Exploring a nanobody interface with a DUF3052 domain-containing protein

The surface that this nanobody covered on its target, a DUF3052 domain-containing protein from an Actinomycetota bacterium, was built from helices and loops, with charged side chains lying among hydrophobic ones. Every structure described here, and every gain, loss or neutral effect, was computed rather than measured.

The target sequence was: MVAERGLYSGTPLVKKLGIDEGDAVGLGHPPDGFVETLGALPSSVRLVDARTPMWDVSVLFCVTHEDLTDALVSAIEKLPAAGAVWIAWPKKSSGVATELTFDDVQQAGLEYGLVDNKICAIDETWSGLRFVVRQQDRSAWPR

The starting nanobody, a VHH of 113 residues, was: DVQLQASGGGSVQAGGSLRLSCVASQNVSDFLLLGWYRQVPGSQRERVALIFFKIIHYAGSVEGRFTISRDNAKNSIYLQMNNLKPEDSAVYYCRARNAGDYWGQGTQVTVSS

The predicted pose of the binder on its target:
Amino acid sequence: MVAERGLYSGTPLVKKLGIDEGDAVGLGHPPDGFVETLGALPSSVRLVDARTPMWDVSVLFCVTHEDLTDALVSAIEKLPAAGAVWIAWPKKSSGVATELTFDDVQQAGLEYGLVDNKICAIDETWSGLRFVVRQQDRSAWPR
Amino acid sequence: DVQLQASGGGSVQAGGSLRLSCVASQNVSDFLLLGWYRQVPGSQRERVALIFFKIIHYAGSVEGRFTISRDNAKNSIYLQMNNLKPEDSAVYYCRARNAGDYWGQGTQVTVSS
């Protein structure tokens, strides 16, 4: 189904991803053209490599289970209490080879102590699932 | 202010074992993340093992040979290192993180062939 919410809704991708003024946005293995797909950024937003020690929101592109594990371990080391990590993986319809399904991504995030709370299509190729710190853990979470 | 004191490093021959210890100045149960990292001069510090909530994660290069653990009664975390290889030679740092982020001073491990 191509008519996914967010592809042509008038809502910019930066808003769907929860990218706010002043955020450092960590990018992990972004596909060519992703920065163009984001479009206009809110004031003072910085796009950084996800390996940077600190970011507020990250978008981490994964195709293998190893990619997914590496992304989630990196996220728990860097994710602030109020931040978010998006795991992106290829849609089945995209034709891009992947080991990952929605269930794989969701289960992995839960096992790493996070909770998913939003799904969106990033573009024609990539689905995204947003993970955040569980409410009960935020007061003890770094930053 | 949290202090971490790492110990247990030393020199061993390949195939040998060492056990690293890290004593914290407060309860290790107060931390969400406990881990061991290592650094060779000229390289970035790399993750070796961590405990985070219900998970224990190991770097692929050490999986099956190293075991991280903790003893809440002794305010300590450990790294048991078996079947050591020359490429495991590094300074090993313990880490404990909650709202703050704390590192031990490091302990040198040297593995000779």

Residues were numbered sequentially along each chain, not by an antibody scheme. In the starting model, target E77 formed salt bridges with binder R47 and R95 and a hydrogen bond with binder Y37, while its backbone accepted a hydrogen bond from binder R97. Binder L32, F52 and F53 gathered around target W141. Binder I55 rested against target Y112, and binder H57 against target V73.

Each candidate carried one or two substitutions in the nanobody and was compared with the template, meaning the best design up to that point.

The first candidate, bearing I55H + R97Y, was predicted to engage the target far less tightly than the template did. Binder I55 in CDR2 had touched target Y112, and binder R97 in CDR3 had lain against target E77 and P142 while making its backbone hydrogen bond. The candidate could not be placed reliably on the target, so its contacts were unknown and neither substitution could be blamed alone.

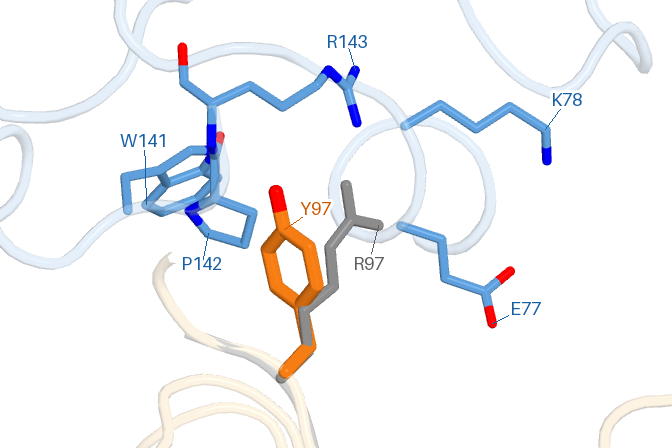
R97Y is overlaid on the earlier design's pose near target E77, W141 and P142, with the old side chain gray, the new one orange and target residues blue. Here and below, any dashes link polar atoms that lie close in one sampled model; the text follows the consensus of the predictions, so the two can differ.

When A99Q was introduced in CDR3, the computed verdict was impairment. The alanine had only grazed the target loop from A140 to R143. The glutamine lay against target S139 and A140 and hydrogen-bonded to the S139 backbone. These added contacts did not explain the loss, a reminder that a new hydrogen bond need not be a net benefit.

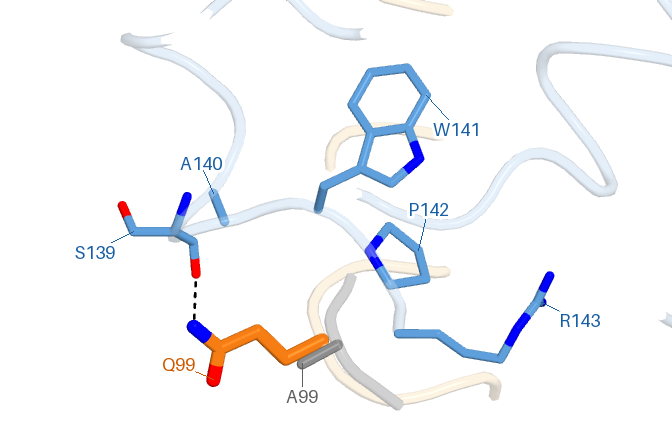
A99Q is shown beside the target loop from S139 to R143.

The predicted outcome of F53G, in CDR2, was a gain in binding. The phenylalanine had leaned on target D137 and W141, whereas the glycine made no lasting contact. Elsewhere, binder R47 and L50 gained packing against target E77, and binder L32 lost touch with target A140. A bulky nonpolar ring may have been a poor neighbor for the charged aspartate, and its removal may have let the binder settle differently. This candidate became the template.

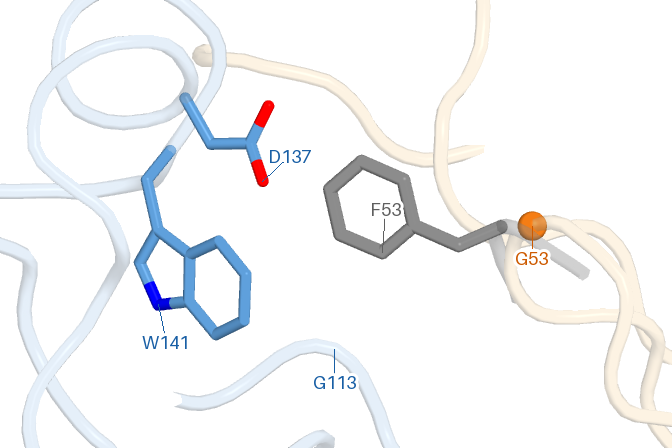
F53G is shown with target G113, D137 and W141.

Under L33A, in CDR1, modelled binding was much worse. The leucine had touched target E77, and with alanine no dependable binding pose emerged. Shortening the side chain may have removed support for the interface or for the nanobody's own loop.

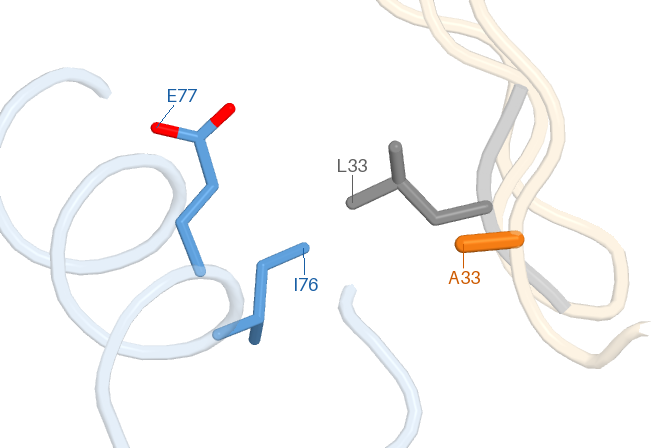
L33A is shown with target I76 and E77.

For R97K, the prediction amounted to a large setback. In the template, the arginine hydrogen-bonded to the backbone of target I76 and E77 and lay against target P142. The lysine candidate had no trustworthy pose to inspect. Because lysine keeps the positive charge, the result suggested that arginine's reach and its several hydrogen-bond donors mattered.

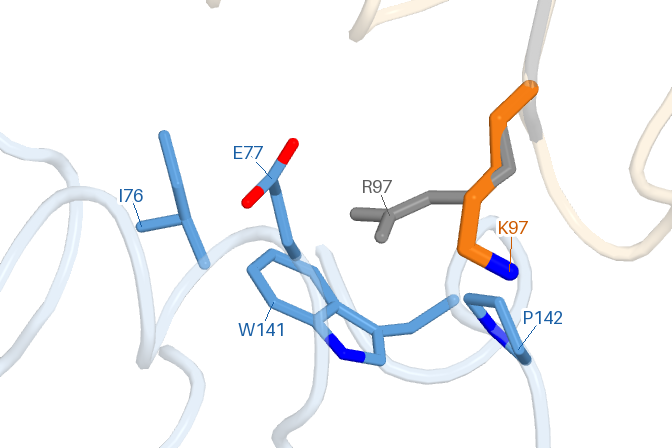
R97K is overlaid on the earlier design's pose near target I76, E77, W141 and P142.

The binder bearing R97Q was expected to hold the target far less tightly than the template did. Glutamine kept the contact with target P142 but made neither hydrogen bond to the I76 and E77 backbone. A backbone hydrogen bond between binder A99 and target A140 also disappeared, hinting that the arginine helped position the rest of CDR3.

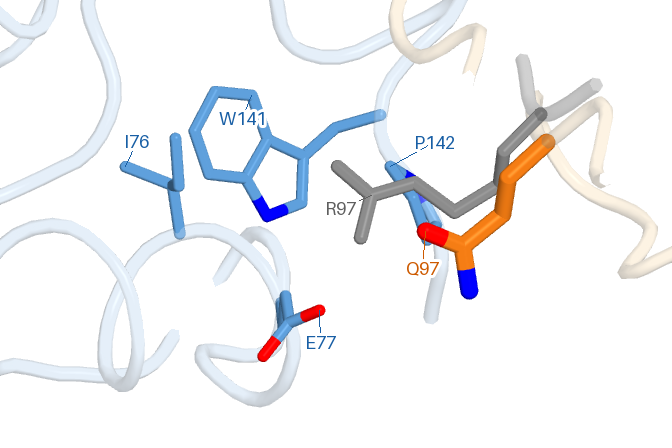
R97Q is shown with target I76, E77, W141 and P142.

With F52Y + R97T, the modelled verdict was impaired binding. In CDR2, the tyrosine preserved the phenylalanine's packing against target I76 and W141, and it also touched target Y112 and hydrogen-bonded to its backbone. The threonine lost the arginine's hydrogen bonds and scarcely reached target P142, while binder I55 lost contact with target E111. Losing the arginine was the likelier cause, although this pair did not separate the effects.

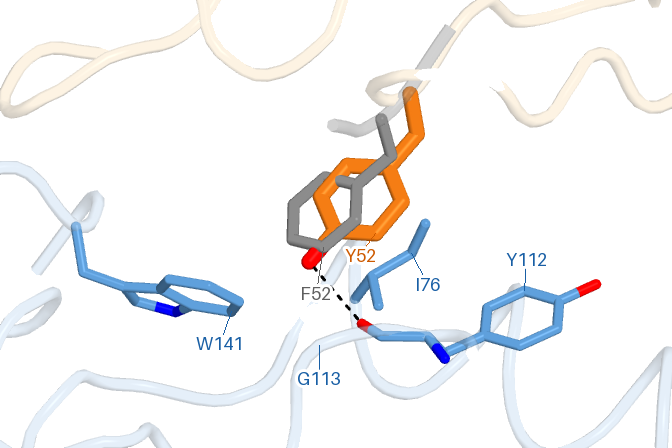
F52Y is shown with target I76, Y112, G113 and W141.

The computed outcome of L50H + F52I was a large loss of binding. These CDR2 residues had both met the target, L50 at target E77 and F52 at target I76 and W141. The candidate's placement was too uncertain to assign new contacts. A polar ring at position 50, the missing aromatic ring at 52, or both could have spoiled the fit.

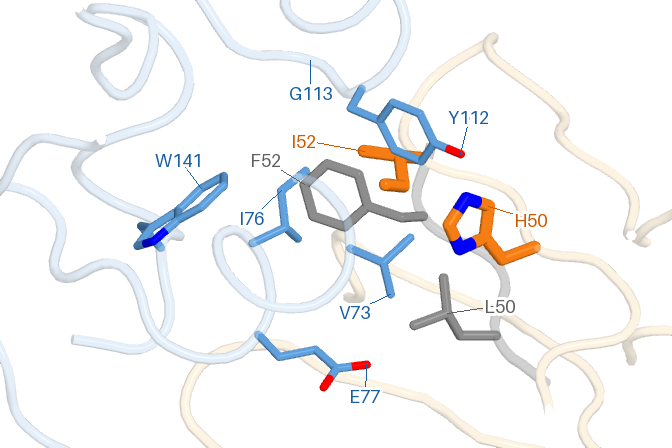
L50H + F52I is shown with target V73, I76, E77, Y112 and W141.

Under S29N + F52H, predicted binding was essentially unaffected. Binder position 29, in CDR1, had no persistent target contact with either side chain. The histidine maintained packing against target I76 and W141 and added a hydrogen bond to the target Y112 backbone, suggesting that another flat ring could serve here. Binder L32 also reached target D137, and binder N98 reached target A140. The template still carried only F53G.

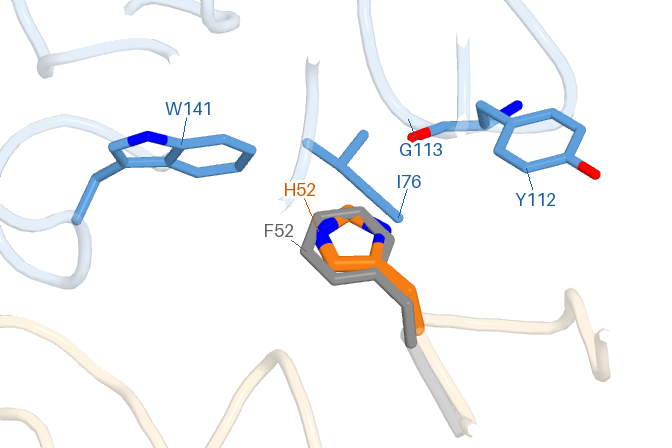
F52H is shown with target I76, Y112, G113 and W141.

For G53R, the computed result was an improvement. Where glycine had offered no side chain, arginine formed a salt bridge with target D137, and binder L32 regained its contact with target A140. A positive charge apparently suited this acidic neighbor better than an empty space, which in turn had fared better than phenylalanine. R53 was carried forward in the new template.

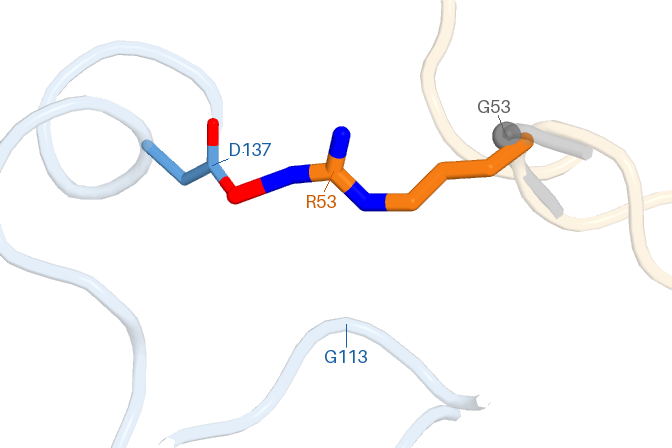
G53R is shown with target G113 and D137.

The binder bearing F52Y alone was predicted to engage the target about as tightly as the template did. The phenylalanine now touched target I76, Y112 and W141. Tyrosine gained the hydrogen bond to the Y112 backbone but gave up W141. Binder R53 gained contact with target G113, binder L32 lost target A140, and binder R47 came near the similarly charged target K78. These changes may have cancelled out, and the substitution was not kept.

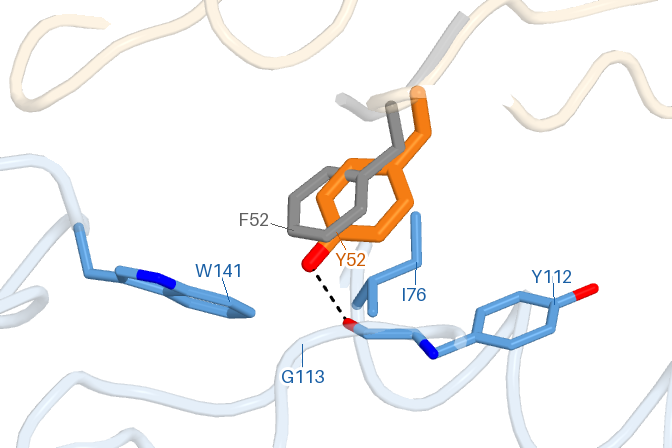
F52Y is shown among target I76, Y112, G113 and W141.

When R97K was introduced into the R53 template, the predicted verdict was impairment. Lysine retained the contact with target P142 and the hydrogen bond to the target E77 backbone, but not the one to target I76. Binder Y37 also lost its packing against target E77, and binder R47 approached target K78. A single amino group seemed unable to span both backbone carbonyls as arginine's broad guanidinium group had.

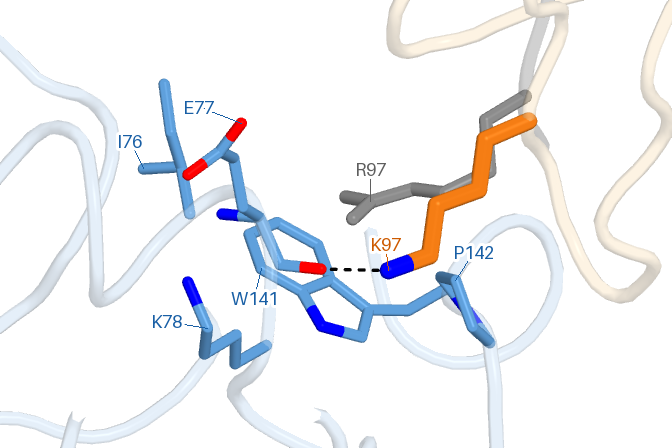
R97K is shown with target I76, E77, K78, W141 and P142.

The modelled outcome of L32F + F52Y was no real change in binding. In CDR1, phenylalanine kept the leucine's contacts with target A140 and W141 and extended to P142. The tyrosine retained all the packing of binder F52 and again bonded to the target Y112 backbone, while binder R53 touched target G113. The extra contacts brought no evident advantage, and neither substitution was retained.

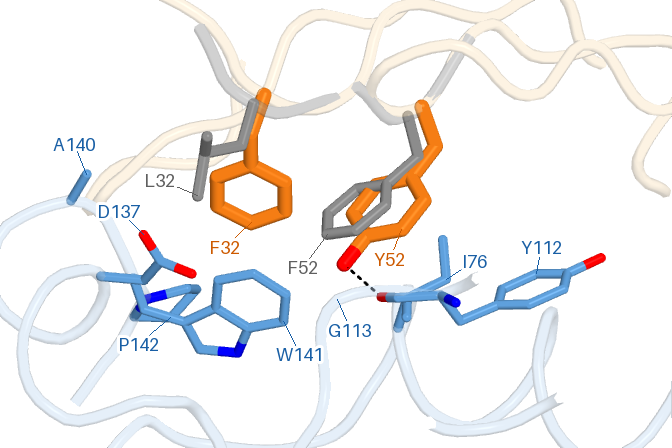
L32F + F52Y is shown with target I76, Y112, A140, W141 and P142.

Under R53K + I55V, predicted binding was better. Lysine preserved the salt bridge with target D137, although it sat near the positive target R134. Valine stayed against target Y112 and dropped the isoleucine's contact with target E111. Less nonpolar bulk beside that glutamate may have helped, but the contacts gave no clear explanation, and neither substitution was tested alone. Both entered the template.

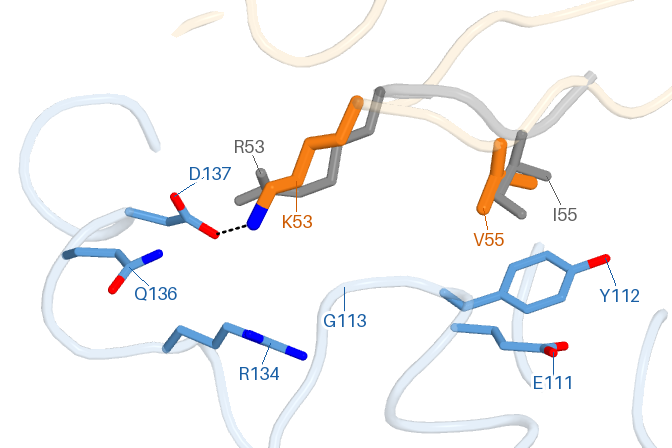
R53K + I55V is shown with target E111, Y112, R134 and D137.

For R97F, the prediction was a setback. The ring still lay against target P142, but it had no donors for the backbone of target I76 and E77, and binder N98 lost contact with target A140. As with glutamine, touching the proline seemed insufficient to replace the arginine, so R97 stayed.

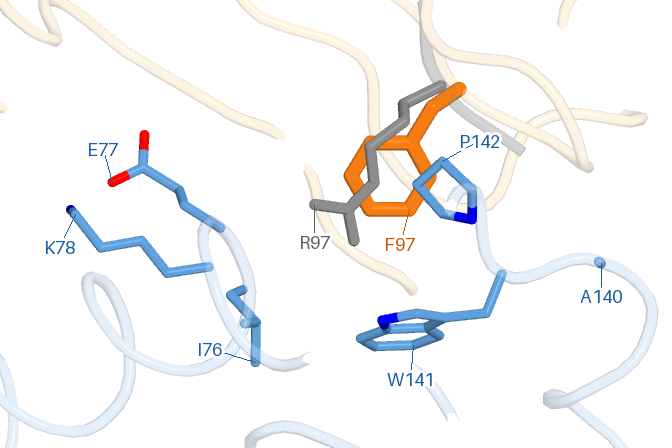
R97F is shown with target I76, E77, A140, W141 and P142.

The best design overall differed from the start by F53K + I55V, with position 53 having passed through glycine and arginine. It was predicted to bind far better than the starting nanobody, and its interface was modelled with confidence.

Its sequence was: DVQLQASGGGSVQAGGSLRLSCVASQNVSDFLLLGWYRQVPGSQRERVALIFKKVIHYAGSVEGRFTISRDNAKNSIYLQMNNLKPEDSAVYYCRARNAGDYWGQGTQVTVSS

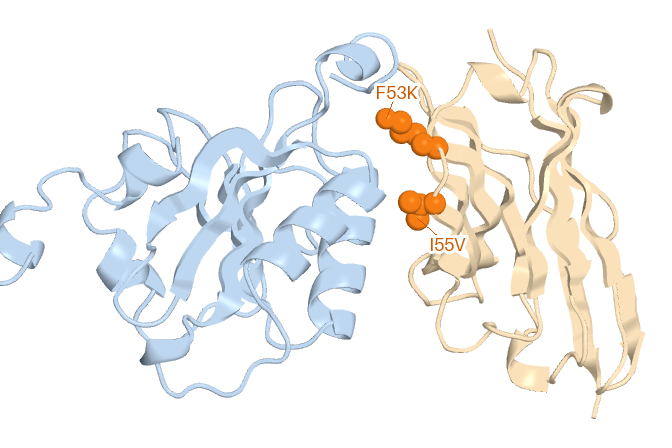
The final complex is shown with the target pale blue, the binder pale orange and the side chains that differ from the start as orange spheres.

Taken together, the predictions favored a binder that surrounded target E77 with polar partners. Binder R47 and R95 supplied salt bridges and Y37 a hydrogen bond, though none of these was varied. Arginine was preferred at binder position 97, where it bonded to the backbone of target I76 and E77. Every candidate that replaced it fared worse, even with lysine.

In CDR2, the predictions favored an aromatic ring at position 52 against target I76, Y112 and W141, with tyrosine or histidine tolerated but offering no clear gain over phenylalanine. At position 53 they favored a positive side chain facing target D137, and the best combination paired lysine there with valine at 55 against target Y112. They argued against phenylalanine at binder position 53, trimming L33 to alanine, enlarging A99 to glutamine, and combining L50H with F52I.